Researcher: The target is a DinB-like domain-containing protein from Propionibacteriaceae.

Target sequence: MAGFEGCAQCGFRPIRPLSAIPARLTDSIGRWRVVLERADVAVRPEPDVWSPLEYACHVLDVHRVFTTRVEQMRSEDTPTFAEWDGEVAAVEGDYNARDPRSVASDYETAAHRAAELFAALEEDAWQRPGLRADGMRFTIASLADYWLHEVQHHLADAER

Starting minibinder: QSASDLYRRMRDAEDFMERARQRPLSDSEFRRFKILARRLISAASRRARSRGRAAPRIRRARAELLRAYRRVYRQHRRQNQQ

Predicted complex (target, then binder):
Amino acid sequence: MAGFEGCAQCGFRPIRPLSAIPARLTDSIGRWRVVLERADVAVRPEPDVWSPLEYACHVLDVHRVFTTRVEQMRSEDTPTFAEWDGEVAAVEGDYNARDPRSVASDYETAAHRAAELFAALEEDAWQRPGLRADGMRFTIASLADYWLHEVQHHLADAER
Amino acid sequence: QSASDLYRRMRDAEDFMERARQRPLSDSEFRRFKILARRLISAASRRARSRGRAAPRIRRARAELLRAYRRVYRQHRRQNQQ
Repeated sequence: MAGFEGCAQCGFRPIRPLSAIPARLTDSIGRWRVVLERADVAVRPEPDVWSPLEYACHVLDVHRVFTTRVEQMRSEDTPTFAEWDGEVAAVEGDYNARDPRSVASDYETAAHRAAELFAALEEDAWQRPGLRADGMRFTIASLADYWLHEVQHHLADAER
Repeated sequence: QSASDLYRRMRDAEDFMERARQRPLSDSEFRRFKILARRLISAASRRARSRGRAAPRIRRARAELLRAYRRVYRQHRRQNQQ
């Protein structure tokens, strides 16, 4: 079972109570909007380090992919997730060429959908299992910990 | 799958991608190429996250493979726009 205790680099800790997750997702919208309004949003600080725009696109896709995973875990018995690689997605999506205003709008939509999904979960749904392609097992609760860490960690990367 | 086998596959894929820059892929070749490249990069990502002495080498090879993949992908996209 995949477990997550926290991240020393960004200070993330699993969100408890789980009912606080929707608010954390919607609170992220304004912070990402501020990032996406920066004039240098598409400037990479180093050739191998993503720009703030690329981080925003990545987290937007995290919302979309992980929403699908949670929906699968609600409706299927122990589904195996489709493989997804964030670096491949960045290549195929041409992240640094995206319109920051469109990304901010899309981010807001995806974050609200995610918040609604979590708010609608019944208490017993949080323990429903799913598998990553390598066999790593998650529950909806442990997947949410990974998901929210992605949001917070990369917001910290993008804000500085 | 051993780290050595993965590393060899990544190097072979890089060599293929270099040849593809000189002879662009057809649409059907590109579709198959994407499937294989995605699978290989994903396996490399998983290996790079595991504990082990090979992780730094795998991480470096993955970065190079991603750069090569980007060049082929962009070339094919330009080809299809014109």

Modeller: Every structure and binding outcome here comes from computation, not from experiment.

Researcher: Binder L66, in helix 3, rests against target E87. What does L66F do?

Modeller: It scores below the starting design, which remains the reference. No reliable binding pose emerges, possibly because the rigid phenyl ring fits this spot less well than leucine.

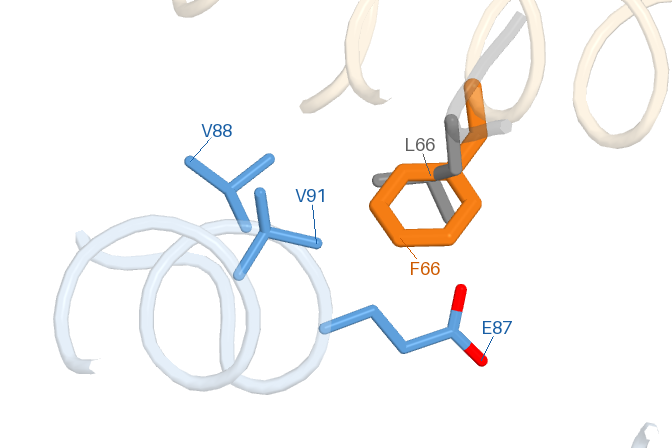
L66F near target E87, V88 and V91, with the old side chain gray, the new one orange and target residues blue. Throughout, dashed lines are the polar contacts of just the one model drawn; the discussion ignores those that don't recur across predictions.

Researcher: Suppose L66F comes with R38M, R49K and R67Q. Binder R38 and R67 form salt bridges with target E92 and D48, while R49 sits near the like-charged target R132.

Modeller: This variant scores far below the reference, and its placement is uncertain. Removing the charges that pair with E92 and D48 may add to the cost of L66F, but the effects cannot be separated.

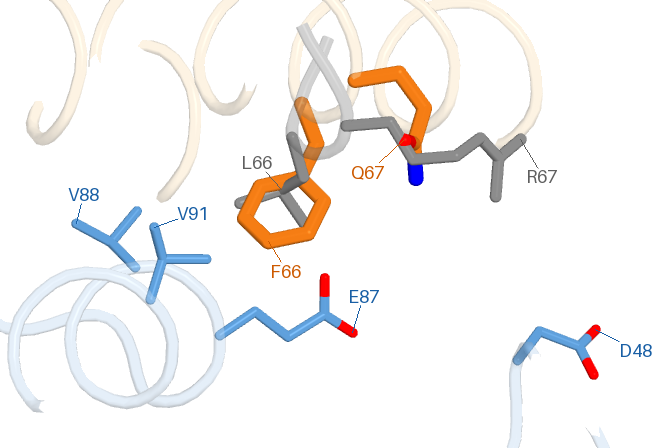
L66F and R67Q with target D48, E87, V88 and V91.

Researcher: What about R70A and Y73L in helix 3? Binder R70 touches target V91 near the positive target R44, and Y73 lies against V91 and E92.

Modeller: The pair is expected to enhance affinity and becomes the reference. A70 keeps the V91 contact, and L73 keeps V91 and E92. Elsewhere, binder R62 gains a salt bridge to target E87, and binder R77 settles against target D94. Relief of charge repulsion and a more compact nonpolar surface against valine are both plausible reasons.

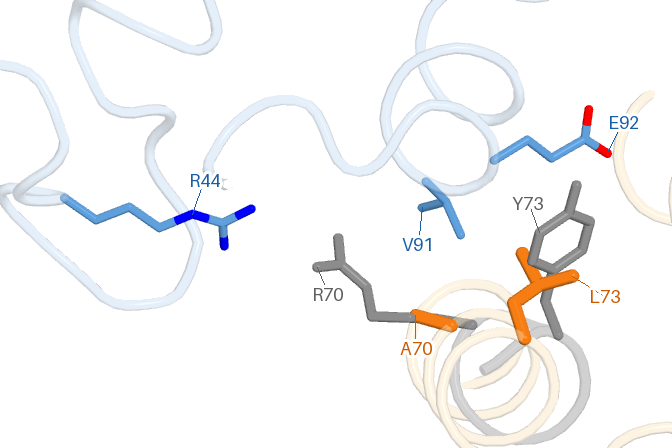
Y73L and R70A with target R44, V91 and E92.

Researcher: How do A20L, S45L, R62K and R74H fare? Binder S45 hydrogen-bonds to target D85, and R62 forms salt bridges with D85 and E87. A20 and R74 have no lasting target contact.

Modeller: Together they score far above the reference, so all four carry forward. L45, in helix 2, lies against target E83 and D85, K62 preserves the salt bridges, and L20 and H74 remain unengaged. Binder R49 now leans on target R132, and R77 hydrogen-bonds to the backbone of V91 and E92. Leucine may cover the target's loop better than serine, though no mutation can take sole credit.

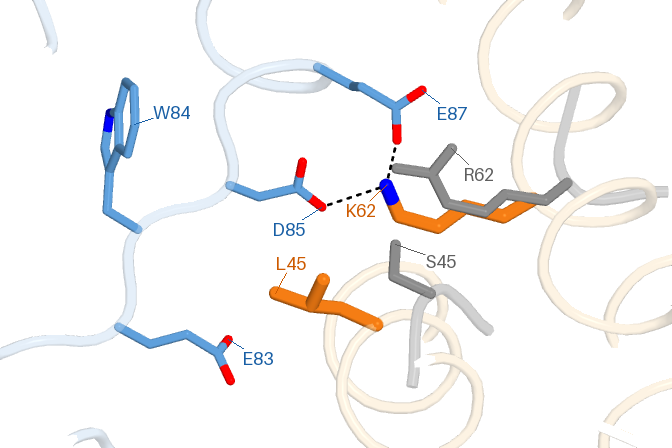
R62K and S45L with target E83, W84, D85 and E87.

Researcher: And K62V with Y69H? Binder K62 pairs with those acids, while Y69 covers target V91 and E92 and hydrogen-bonds to E92.

Modeller: Expect a large reduction in affinity, with no dependable pose. Valine cannot form salt bridges, and histidine has less reach than tyrosine, so either could be responsible.

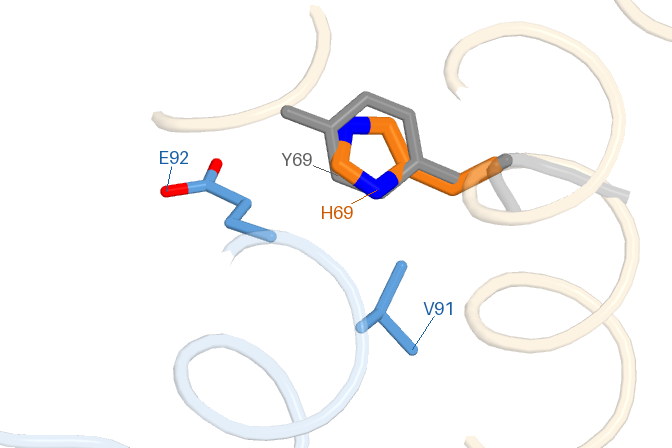
Y69H overlaid on the earlier design's pose, with target V91 and E92.

Researcher: Consider L45R, R46N, Y69F and A70L. Binder L45 touches target E83 and D85, R46 forms a salt bridge with E83, Y69 hydrogen-bonds to E92, and A70 meets V91.

Modeller: That set scores far below the reference and cannot be placed with confidence. It removes the charge at 46 and the hydroxyl at 69 while enlarging 45 and 70, so both lost polar bonds and crowding are possible.

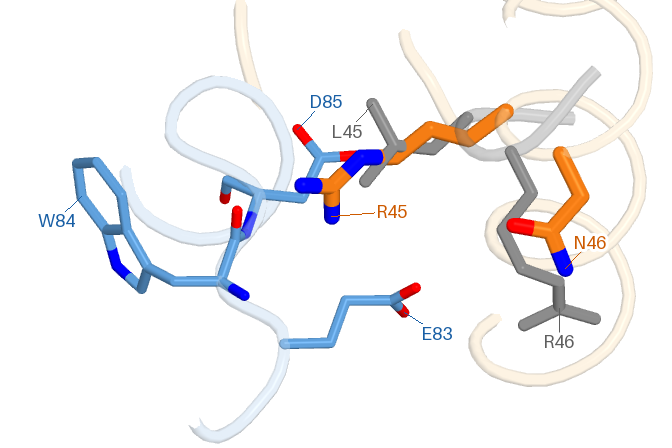
L45R and R46N overlaid on the earlier design's pose, with target E83, W84 and D85.

Researcher: What happens with R46K and H74R? Binder R46 pairs with target E83, and H74 has no persistent partner.

Modeller: They are expected to reduce affinity sharply. K46 only grazes target E83 and A133, binder L45 loses E83, and R74 makes no stable contact. Positive charge alone seems insufficient at 46, where arginine's longer reach and broad guanidinium group may matter, although H74R could contribute.

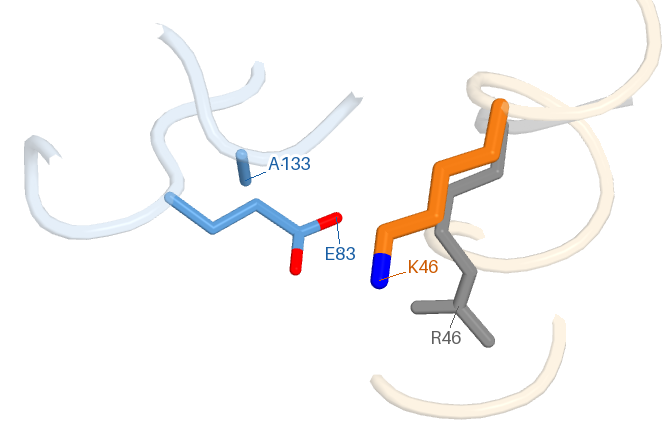
R46K with target E83 and A133.

Researcher: Take R46G with L66R. Binder R46 holds target E83, and L66 now rests on E87 and V88.

Modeller: The variant scores far below the reference, without a trustworthy pose. Glycine gives up the salt bridge and tends to loosen helices, while arginine brings charge beside nonpolar V88. Either might unsettle the interface.

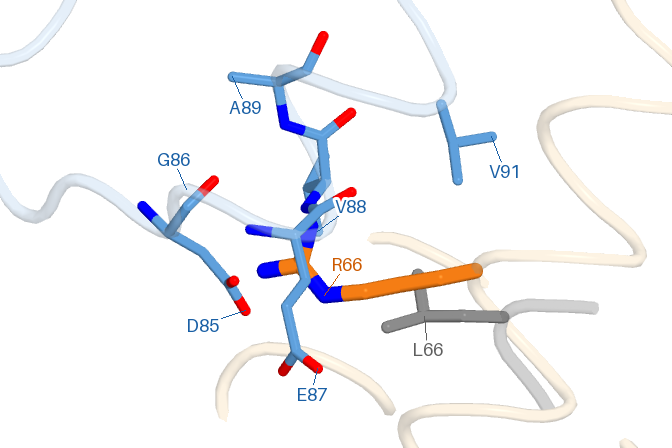
L66R overlaid on the earlier design's pose, with target D85 through A89 and V91.

Researcher: How about L73I and R77M? Binder L73 contacts target V91 and E92. R77 hydrogen-bonds to their backbone and forms a salt bridge with D94.

Modeller: Affinity is expected to fall steeply, and the binding arrangement is unresolved. Methionine cannot replace arginine's polar bonds, which seems the likelier cause, but isoleucine's branching near the backbone could also spoil the fit.

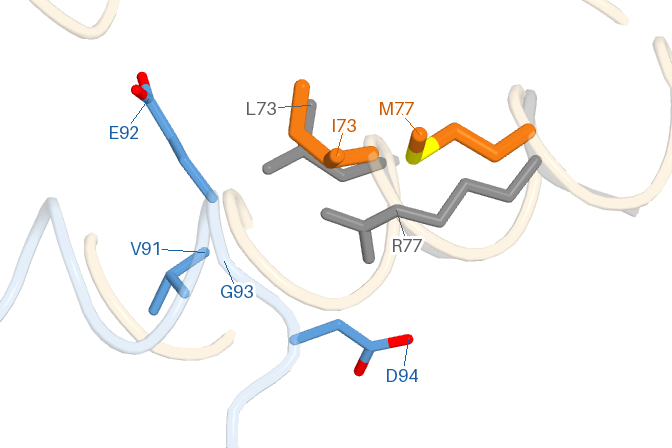
R77M and L73I overlaid on the earlier design's pose, with target V91, E92, G93 and D94.

Researcher: Binder K34, in helix 2, only brushes target E92. What does K34V do?

Modeller: It scores far below the reference. V34 still brushes E92, but binder S42 loses its hydrogen bond to target E83, and L45 leaves E83 and D85. Meanwhile, binder R49 gains a salt bridge to D85 and L66 reaches V91. The local contact doesn't explain the drop; perhaps helix 2 shifts, since valine suits helices less well than lysine.

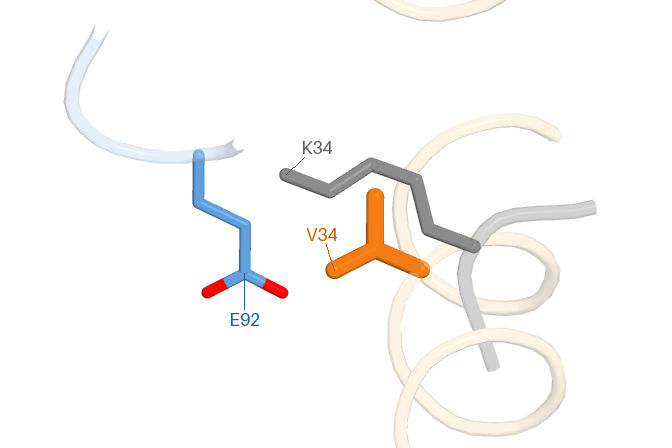
K34V with target E92.

Researcher: What of R38H, I41W, S42Y and L45Q, all in helix 2? Binder R38 pairs with target E92, I41 lightly touches D85 and V88, S42 hydrogen-bonds to E83, and L45 lies against E83 and D85.

Modeller: A large reduction in affinity is expected, and no convincing pose appears. Mostly neutral histidine is a poor substitute in a salt bridge, and the bulky rings at 41 and 42 may crowd the target, but the causes are entangled.

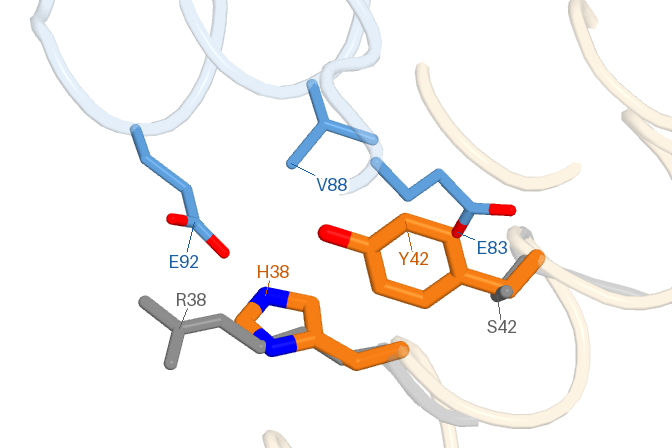
S42Y and R38H overlaid on the earlier design's pose, with target E83, V88 and E92.

Researcher: And I41F alone, given binder I41's light contact with target D85 and V88?

Modeller: This mutation scores far above the reference and carries forward. F41 sits firmly against V88. The phenyl ring probably fills space that isoleucine leaves open beside this nonpolar side chain. Size alone may not be the answer, since the larger tryptophan appears only in a low-scoring combination.

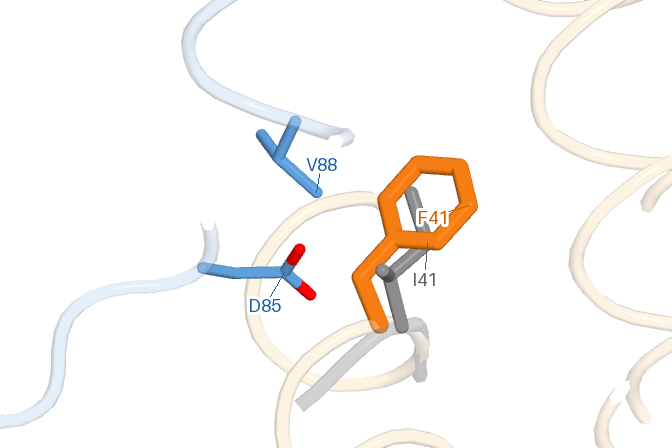
I41F with target D85 and V88.

Researcher: Binder L66 rests on target E87 and V88. How does L66K compare?

Modeller: It is expected to reduce affinity greatly, and the binder has no well-defined placement. Although E87 is acidic, this position seems to need nonpolar contact more than a countercharge. With the phenylalanine and arginine variants also scoring lower, leucine's shape and hydrophobicity both appear to matter.

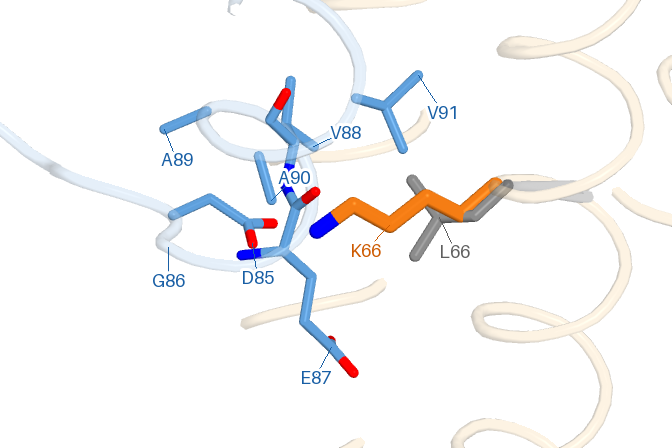
L66K overlaid on the earlier design's pose, with target D85 through V91.

Researcher: Suppose we combine R38Y, R46H, K62Y and Y69F. Binder R38 pairs with target E92, R46 with E83, and K62 with D85 and E87, while Y69 hydrogen-bonds to E92.

Modeller: The combination scores far below the reference and yields no credible pose. Each mutation removes or weakens a polar partner for a target acid, which probably undermines the interface collectively.

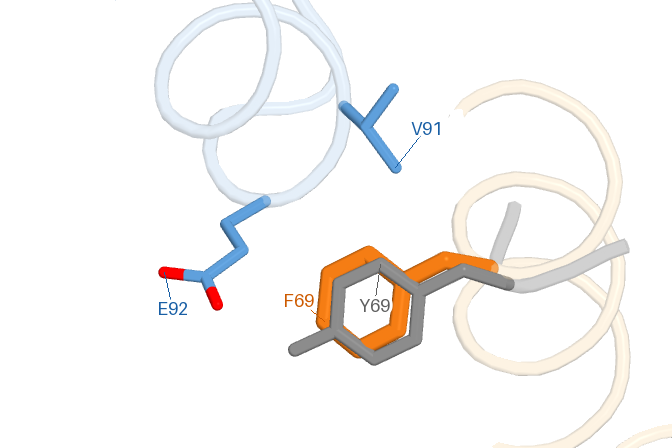
Y69F overlaid on the earlier design's pose, with target V91 and E92.

Researcher: What about K62H by itself, at the binder's salt bridges to target D85 and E87?

Modeller: Expected affinity drops substantially, and the pose is uncertain. Histidine is shorter and usually uncharged. Since arginine and lysine both reach these acids, and the valine and tyrosine variants also score lower, the site likely needs a long, positive side chain.

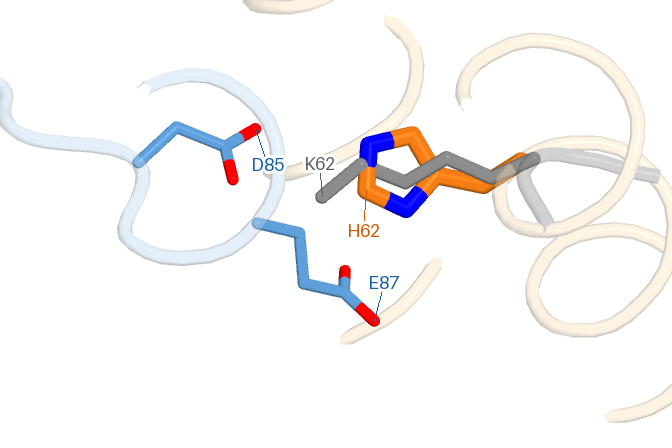
K62H overlaid on the earlier design's pose, with target D85 and E87.

Researcher: And L45K with H74L? Binder L45 lies against target E83 and D85, and H74 has no steady partner.

Modeller: The pair scores below the reference. K45 touches D85 and hydrogen-bonds to the backbone of target W84, while L74 stays unengaged. Binder L66 gains V91, but R49 loses its snug contact with R132, A70 leaves V91, and R77 loses its bond to V91's backbone. The new hydrogen bond may come at the cost of the wider fit, though H74L's share is unknown.

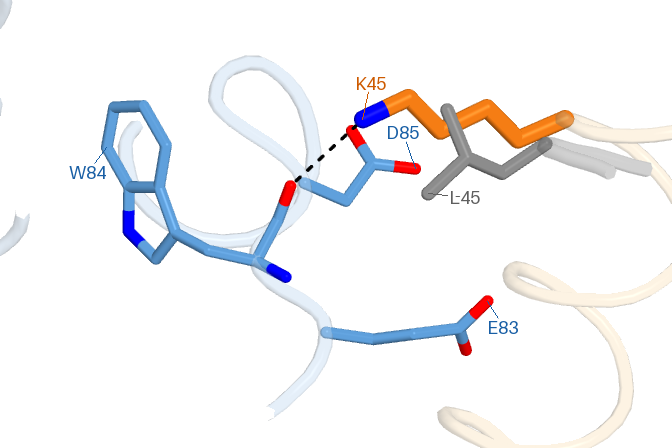
L45K with target E83, W84 and D85.

Researcher: Which design is best overall, and what does this target want?

Modeller: The best carries A20L, I41F, S45L, R62K, R70A, Y73L and R74H. It scores far above the start, with a confidently predicted interface.

Final sequence: QSASDLYRRMRDAEDFMERLRQRPLSDSEFRRFKILARRLFSAALRRARSRGRAAPRIRRAKAELLRAYARVLHQHRRQNQQ

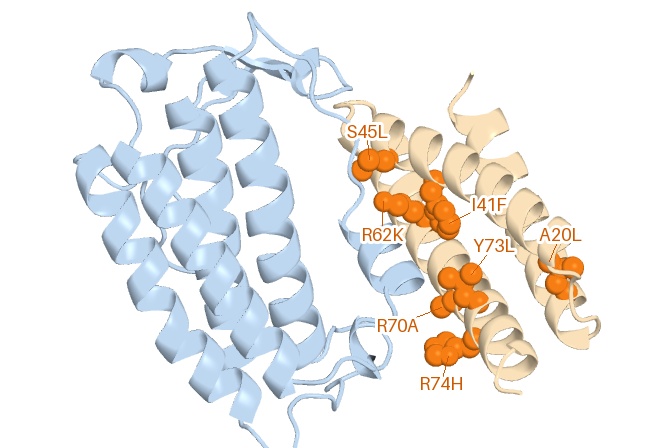
The whole final complex, with the target pale blue, the binder pale orange and side chains that differ from the start as orange spheres.

Modeller: The predictions favor nonpolar coverage of the target's helical V88 and V91, surrounded by partners for its acids. On the binder, that means phenylalanine at 41 and leucine at 66 against V88, with Y69, a small A70 and L73 over V91. Leucine at 45 covers the loop at E83 and D85.

Around these, they favor binder R38 and the Y69 hydroxyl for target E92, S42 and R46 for E83, lysine or arginine at 62 for D85 and E87, and R77 for D94 and the nearby backbone. Several of these preferences rest on combined mutations. The clearest things to avoid are lysine or phenylalanine at 66, histidine at 62, and valine at 34, even though that position hardly meets the target.